User: The target is a bacterial ferredoxin: MAGGGSVSAPSTEANGKRGPRGTVVIDAERCKGCELCIPACPPEVLRMSSNRNASGYLLPELLEGCTGCGACLMVCPDFCFEVYRFDPKAAEGA

The starting antibody Fv, numbered sequentially along each chain, is: VH: QVQLQESGAGLVKPSETLSLTCGVAGGSISSYFWSWIRQPPGKGLEWIGEINHSGSTNYNPSLKSRVTISVDTSKSQFSLKLSSVTAADTAVYYCARDRDGYYYDDSFAYWGQGTLVTVSS VL: DIQMTQSPSILSASVGDRVTITCRASQSVFRFLAWYQQKPGKAPTLVIYDASYLQSGVPSRFSGTESGTEFTLTISSLQPDDFATYYCQQDLIEPFTFGQGTKLEIK

All structures and binding effects here are computed rather than observed.

Is binding diminished in the VL R31W/L92Y variant?

Expert: Yes, it is predicted to be diminished, so the start remains the parent sequence. The changes put aromatic rings in CDR-L1 and CDR-L3, but neither design is placed reliably on the target, so contacts offer no explanation.

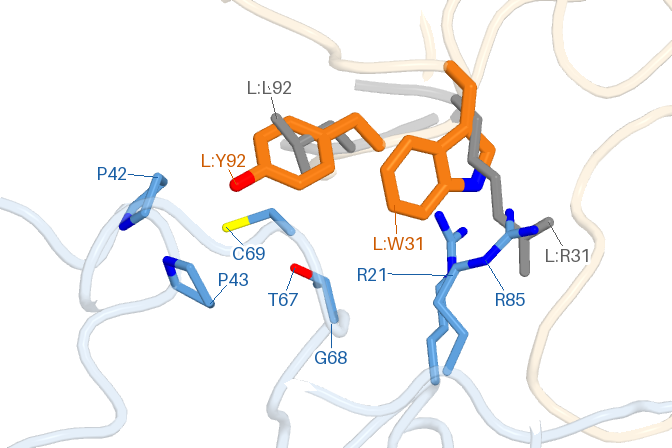
VL R31W/L92Y, with old side chains gray, new ones orange and target residues, including R21, P42 and R85, blue. Dashes in these pictures mark polar contacts in a single prediction; only those that persist from model to model count as bonds in the text.

User: Which binds more tightly, VH F33I/S54V or the parent sequence?

Expert: The variant is predicted to, and it becomes the parent sequence. It now has a defined pose, in which VH I33 in CDR-H1 grazes target R18 and VH V54 in CDR-H2 makes no consistent contact. Such sparse contacts do not explain the gain.

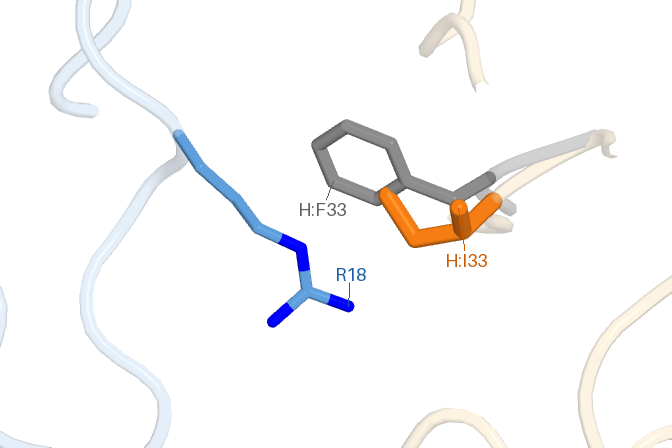
VH F33I near target R18, with the old binder overlaid on the new pose.

User: Does VH Y103E/VL L92D compromise recognition?

Expert: Yes, predicted recognition is compromised. In the parent sequence, VH Y103 brushes target F86 and P88, while VL L92 rests against target P42 and T67. The variant has no reliable pose, perhaps because carboxylates suit these uncharged surfaces poorly.

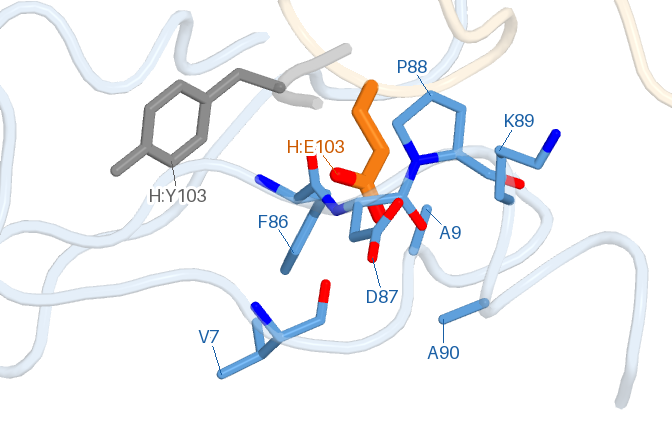
VH Y103E overlaid on the earlier pose, near target F86, D87 and P88.

User: If the binder carried VH D106W/VL D91R, would binding get stronger?

Expert: Yes, it is expected to, and both changes carry forward. In CDR-H3, VH D106W trades a salt bridge to target R18 for packing against R18 and R21, plausibly because a broad ring suits arginine's flat charged group. VL D91R keeps a backbone hydrogen bond to target R21 but brings positive charge near R18, so the changes may not both help.

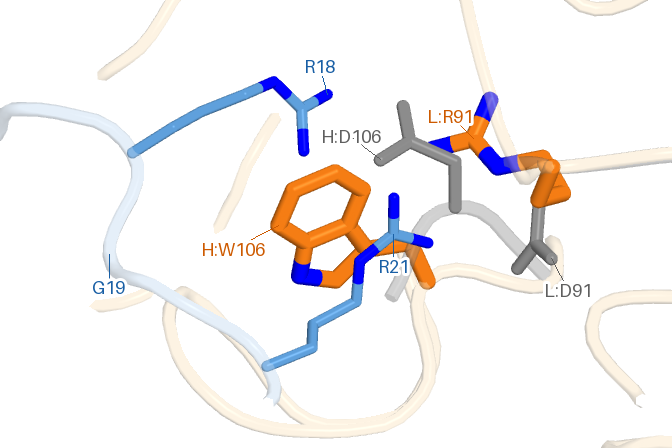
VH D106W/VL D91R near target R18 and R21, with the old binder overlaid on the new pose.

User: True or false: VL F32V/D50N would cost some binding.

Expert: True, and the predicted loss is large, with no dependable pose left. VL F32 lies against target R21, T67, C69 and R85, and VL D50 forms a salt bridge with target R85. Removing the ring, the charge or both could be responsible.

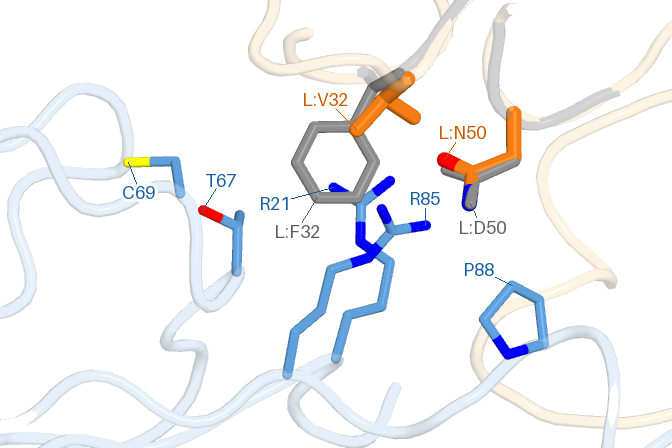
VL F32V/D50N overlaid on the earlier pose, near target R21, C69 and R85.

User: True or false: VH I33F/VL Q55K makes a weaker binder.

Expert: False, it is predicted to be stronger and becomes the parent sequence. The restored VH F33 contacts target R18, as isoleucine does, and neither residue at VL 55 touches the target consistently. The benefit may be indirect: VH D98 gains a salt bridge to target R18, and VH R99 and Y102 gain hydrogen bonds to the target backbone.

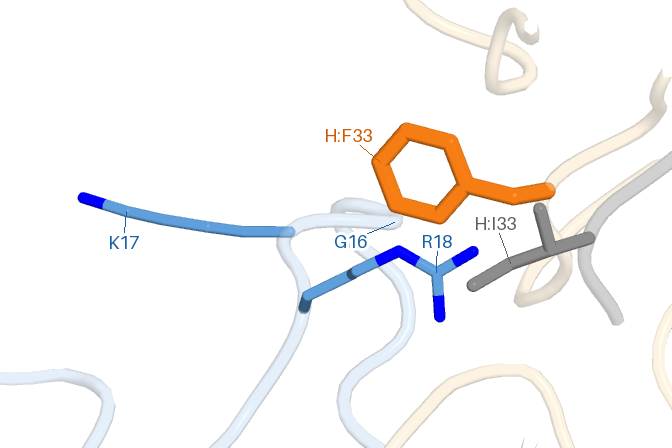
VH I33F near target G16, K17 and R18.

User: Is binding diminished in the VH D100F variant?

Expert: Yes, predicted binding falls sharply, and no clear pose remains. VH D100 only grazes target A91, which cannot explain so large an effect. CDR-H3 may need a small or polar residue here to hold its shape.

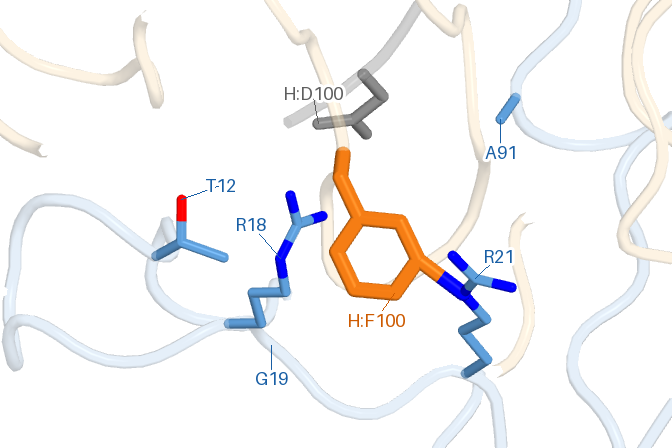
VH D100F near target R18, G19 and A91.

User: Which binds more tightly, VH Y103D/VL I93V or the parent sequence?

Expert: The parent sequence, by prediction. VH Y103 covers target A9, P10, G19, P20 and F86, whereas aspartate finds no stable partner and the pose shifts. VL I93V keeps its contact with target P42 and adds P43, so the missing ring is the likelier cause, though it is not tested alone.

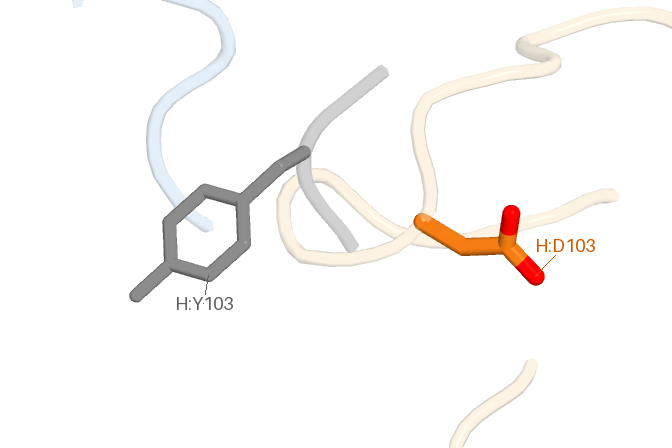
VH Y103D, with the old binder overlaid on the new pose and no target residue close enough to draw.

User: Does VL R31H compromise recognition?

Expert: Yes, modelled recognition suffers. Histidine packs against and hydrogen-bonds to target R85, which the arginine only skims. However, VL F32 loses its contact with target R85, and VL Y49 with target K89, which may outweigh the local gain.

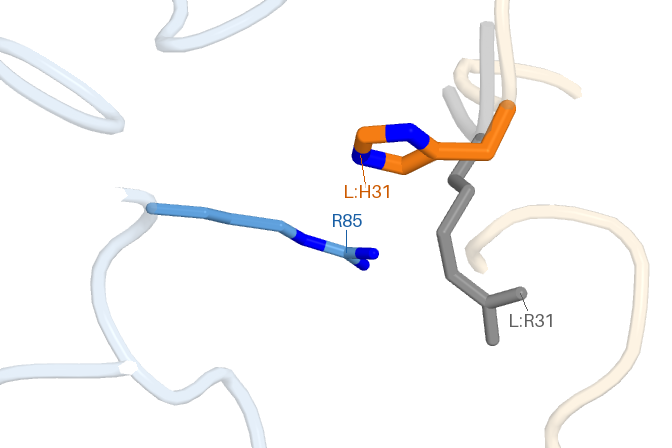
VL R31H beside target R85.

User: With VL F30Q/I93E, would binding get stronger?

Expert: No, it is expected to weaken greatly, with no reliable pose. VL F30 sits against target C69 and A71, and VL I93 against target P42. Polar replacements probably match these nonpolar patches poorly.

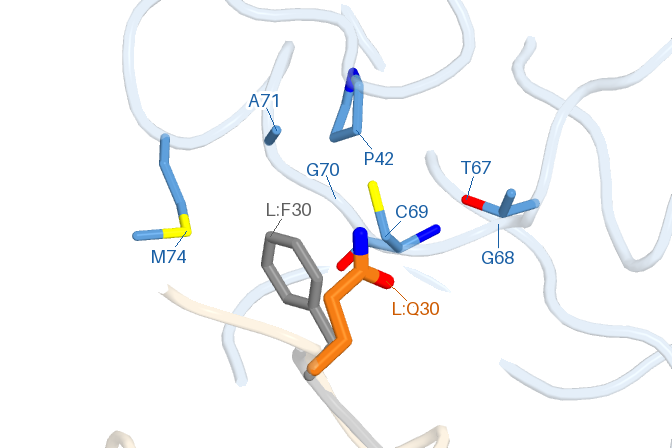
VL F30Q overlaid on the earlier pose, near target C69, A71 and M74.

User: True or false: VH R97G would cost some binding.

Expert: True, predicted binding drops. Neither residue has a consistent target contact here, yet the pose shifts, and VH R99 and Y102 lose their hydrogen bonds to the target backbone. Arginine may support a CDR-H3 conformation that flexible glycine loosens.

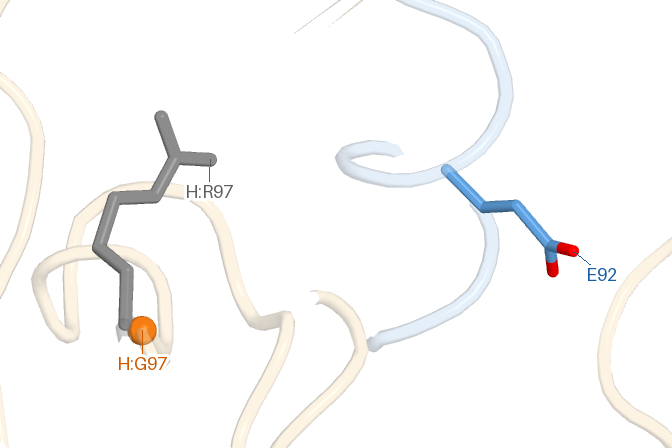
VH R97G near target E92.

User: True or false: VH Y104L/VL F30K makes a weaker binder.

Expert: True, it is predicted to be much weaker and cannot be placed reliably. The changes remove the VH Y104 ring from target A9, F86, P88 and A90, and the VL F30 ring from target C69 and A71. Either loss of nonpolar packing could be to blame.

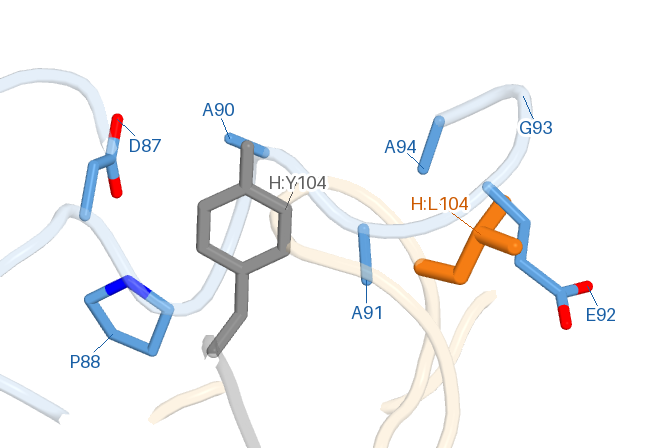
VH Y104L overlaid on the earlier pose, near target P88 and A90.

User: Is binding diminished in the VH W106Y/VL L92F variant?

Expert: Yes, computed binding is greatly diminished, and the pose becomes uncertain. Tyrosine may span target R18 and R21 less well than VH W106, or phenylalanine may crowd target P42 and T67 where VL L92 fits.

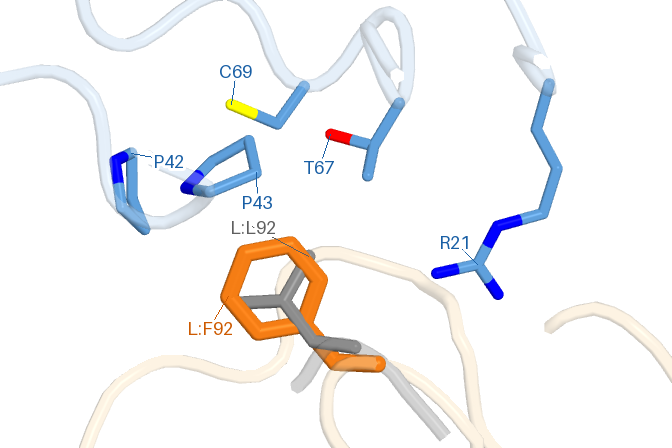
VL L92F near target R21, P42 and T67.

User: Which binds more tightly, VH D100I/Y104W or the parent sequence?

Expert: The parent sequence, by a wide predicted margin. The variant has no dependable pose. Tryptophan may be too bulky for the VH Y104 site beside target F86 and P88, and VH D100, near target A91, again gives way to a hydrophobic residue.

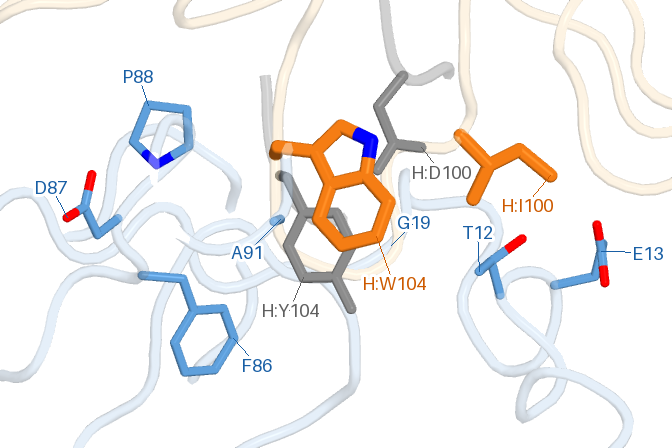
VH D100I/Y104W near target F86, P88 and A91.

User: Does VL R91D compromise recognition?

Expert: No, predicted recognition improves, and this reversion joins the parent sequence. The backbone hydrogen bond to target R21 persists, while the likely repulsion from target R18 disappears. VH Y32 also gains a hydrogen bond to target E92. This suggests that VH D106W drives the earlier paired gain.

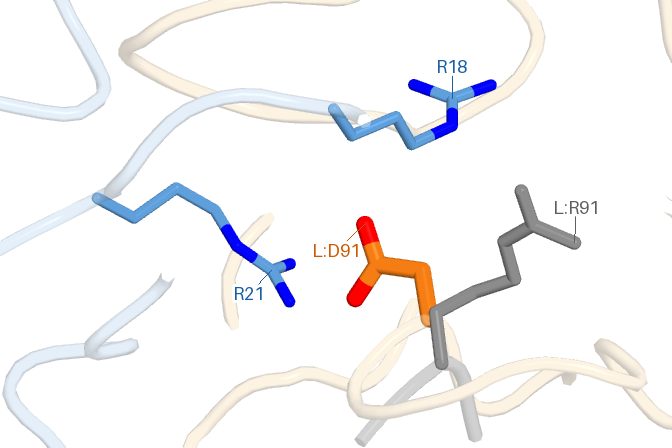
VL R91D near target R18 and R21.

User: If the binder carried VL F32L, would binding get stronger?

Expert: No, it is expected to weaken sharply. Phenylalanine presses against target R21, T67, C69 and R85, whereas leucine loses the first and only brushes the others. Hydrophobicity alone seems insufficient without the broad, flat ring.

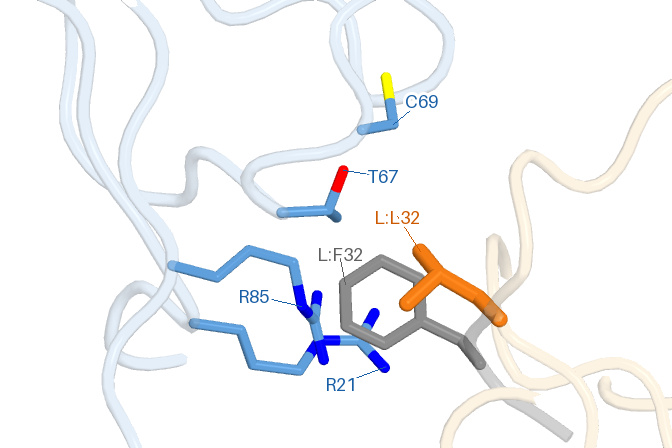
VL F32L among target R21, T67, C69 and R85.

User: True or false: VH G101Q/Y104M would cost some binding.

Expert: True, much of the predicted binding is lost, and the pose shifts. VH G101Q exchanges a backbone hydrogen bond to target R18 for contacts with target E13. VH Y104 touches target V7, F86, A90 and A91, but methionine retains only F86. Altered loop geometry and reduced packing may both contribute.

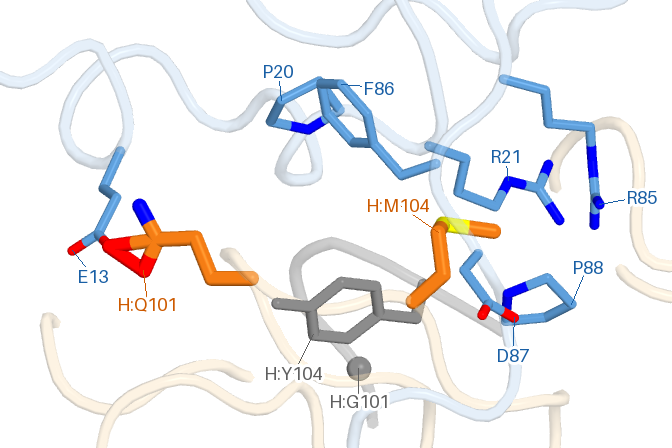
VH G101Q/Y104M near target E13 and F86.

User: True or false: VL Y49Q/K55W makes a weaker binder.

Expert: True, it is modelled as far weaker, with no clear pose. The framework residue VL Y49 lies against target P88, K89 and A94, while VL K55 skims target G93 and A94. Losing the first ring or accommodating a bulky new one could explain the drop.

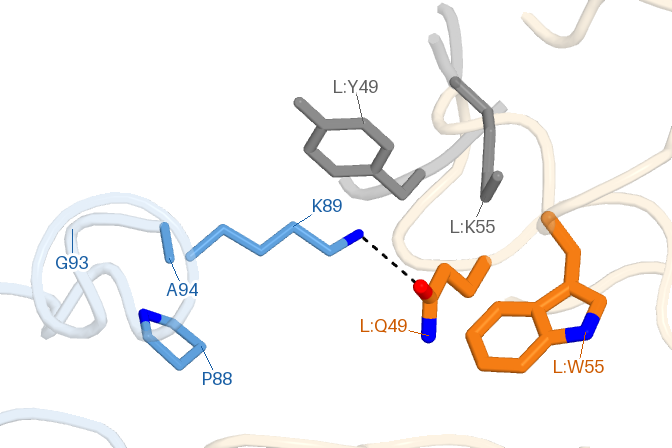
VL Y49Q/K55W near target P88, K89, G93 and A94.

User: Which design is best overall?

Expert: The one that differs from the start by VH S54V/D106W and VL Q55K. Its predicted binding is far better than the start's, though confidence in the modelled interface is only moderate.

Its sequence is: VH: QVQLQESGAGLVKPSETLSLTCGVAGGSISSYFWSWIRQPPGKGLEWIGEINHVGSTNYNPSLKSRVTISVDTSKSQFSLKLSSVTAADTAVYYCARDRDGYYYDWSFAYWGQGTLVTVSS VL: DIQMTQSPSILSASVGDRVTITCRASQSVFRFLAWYQQKPGKAPTLVIYDASYLKSGVPSRFSGTESGTEFTLTISSLQPDDFATYYCQQDLIEPFTFGQGTKLEIK

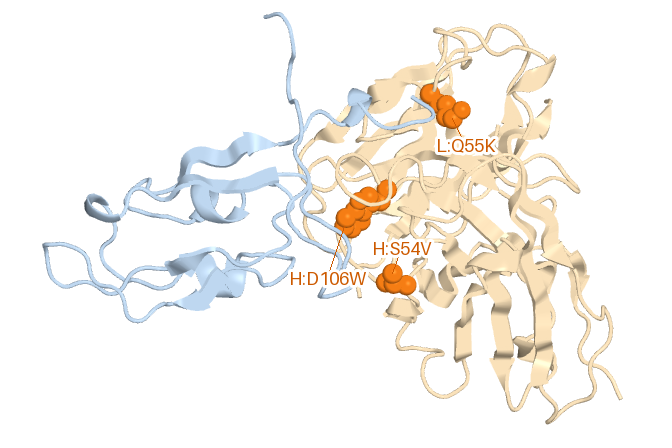
The whole final complex, with the target pale blue, the binder pale orange and side chains that differ from the start as orange spheres.

User: What does this target want from a binder?

Expert: The predictions favor acids and aromatic rings around the target's arginines. Target R18 forms salt bridges with VH E50, VH D98 and VL E94, and packs against VH F33, VH W106 and VL F96. Target R21 takes backbone hydrogen bonds from VL D91 and L92, and target R85 pairs with VL D50. VL F32 touches both of these arginines and gives the clearest evidence that a ring is needed.

They also favor keeping VH Y103 and Y104 around target F86, VL Y49 on target P88, VL F30 on target C69 and A71, and aliphatic VL L92 and I93 on target P42, although that evidence comes from paired changes.

They disfavor positive charge at VL 91, histidine at VL 31 and polar replacements on the nonpolar patches. VH R97 and D100 also appear best left alone, possibly because they help shape CDR-H3.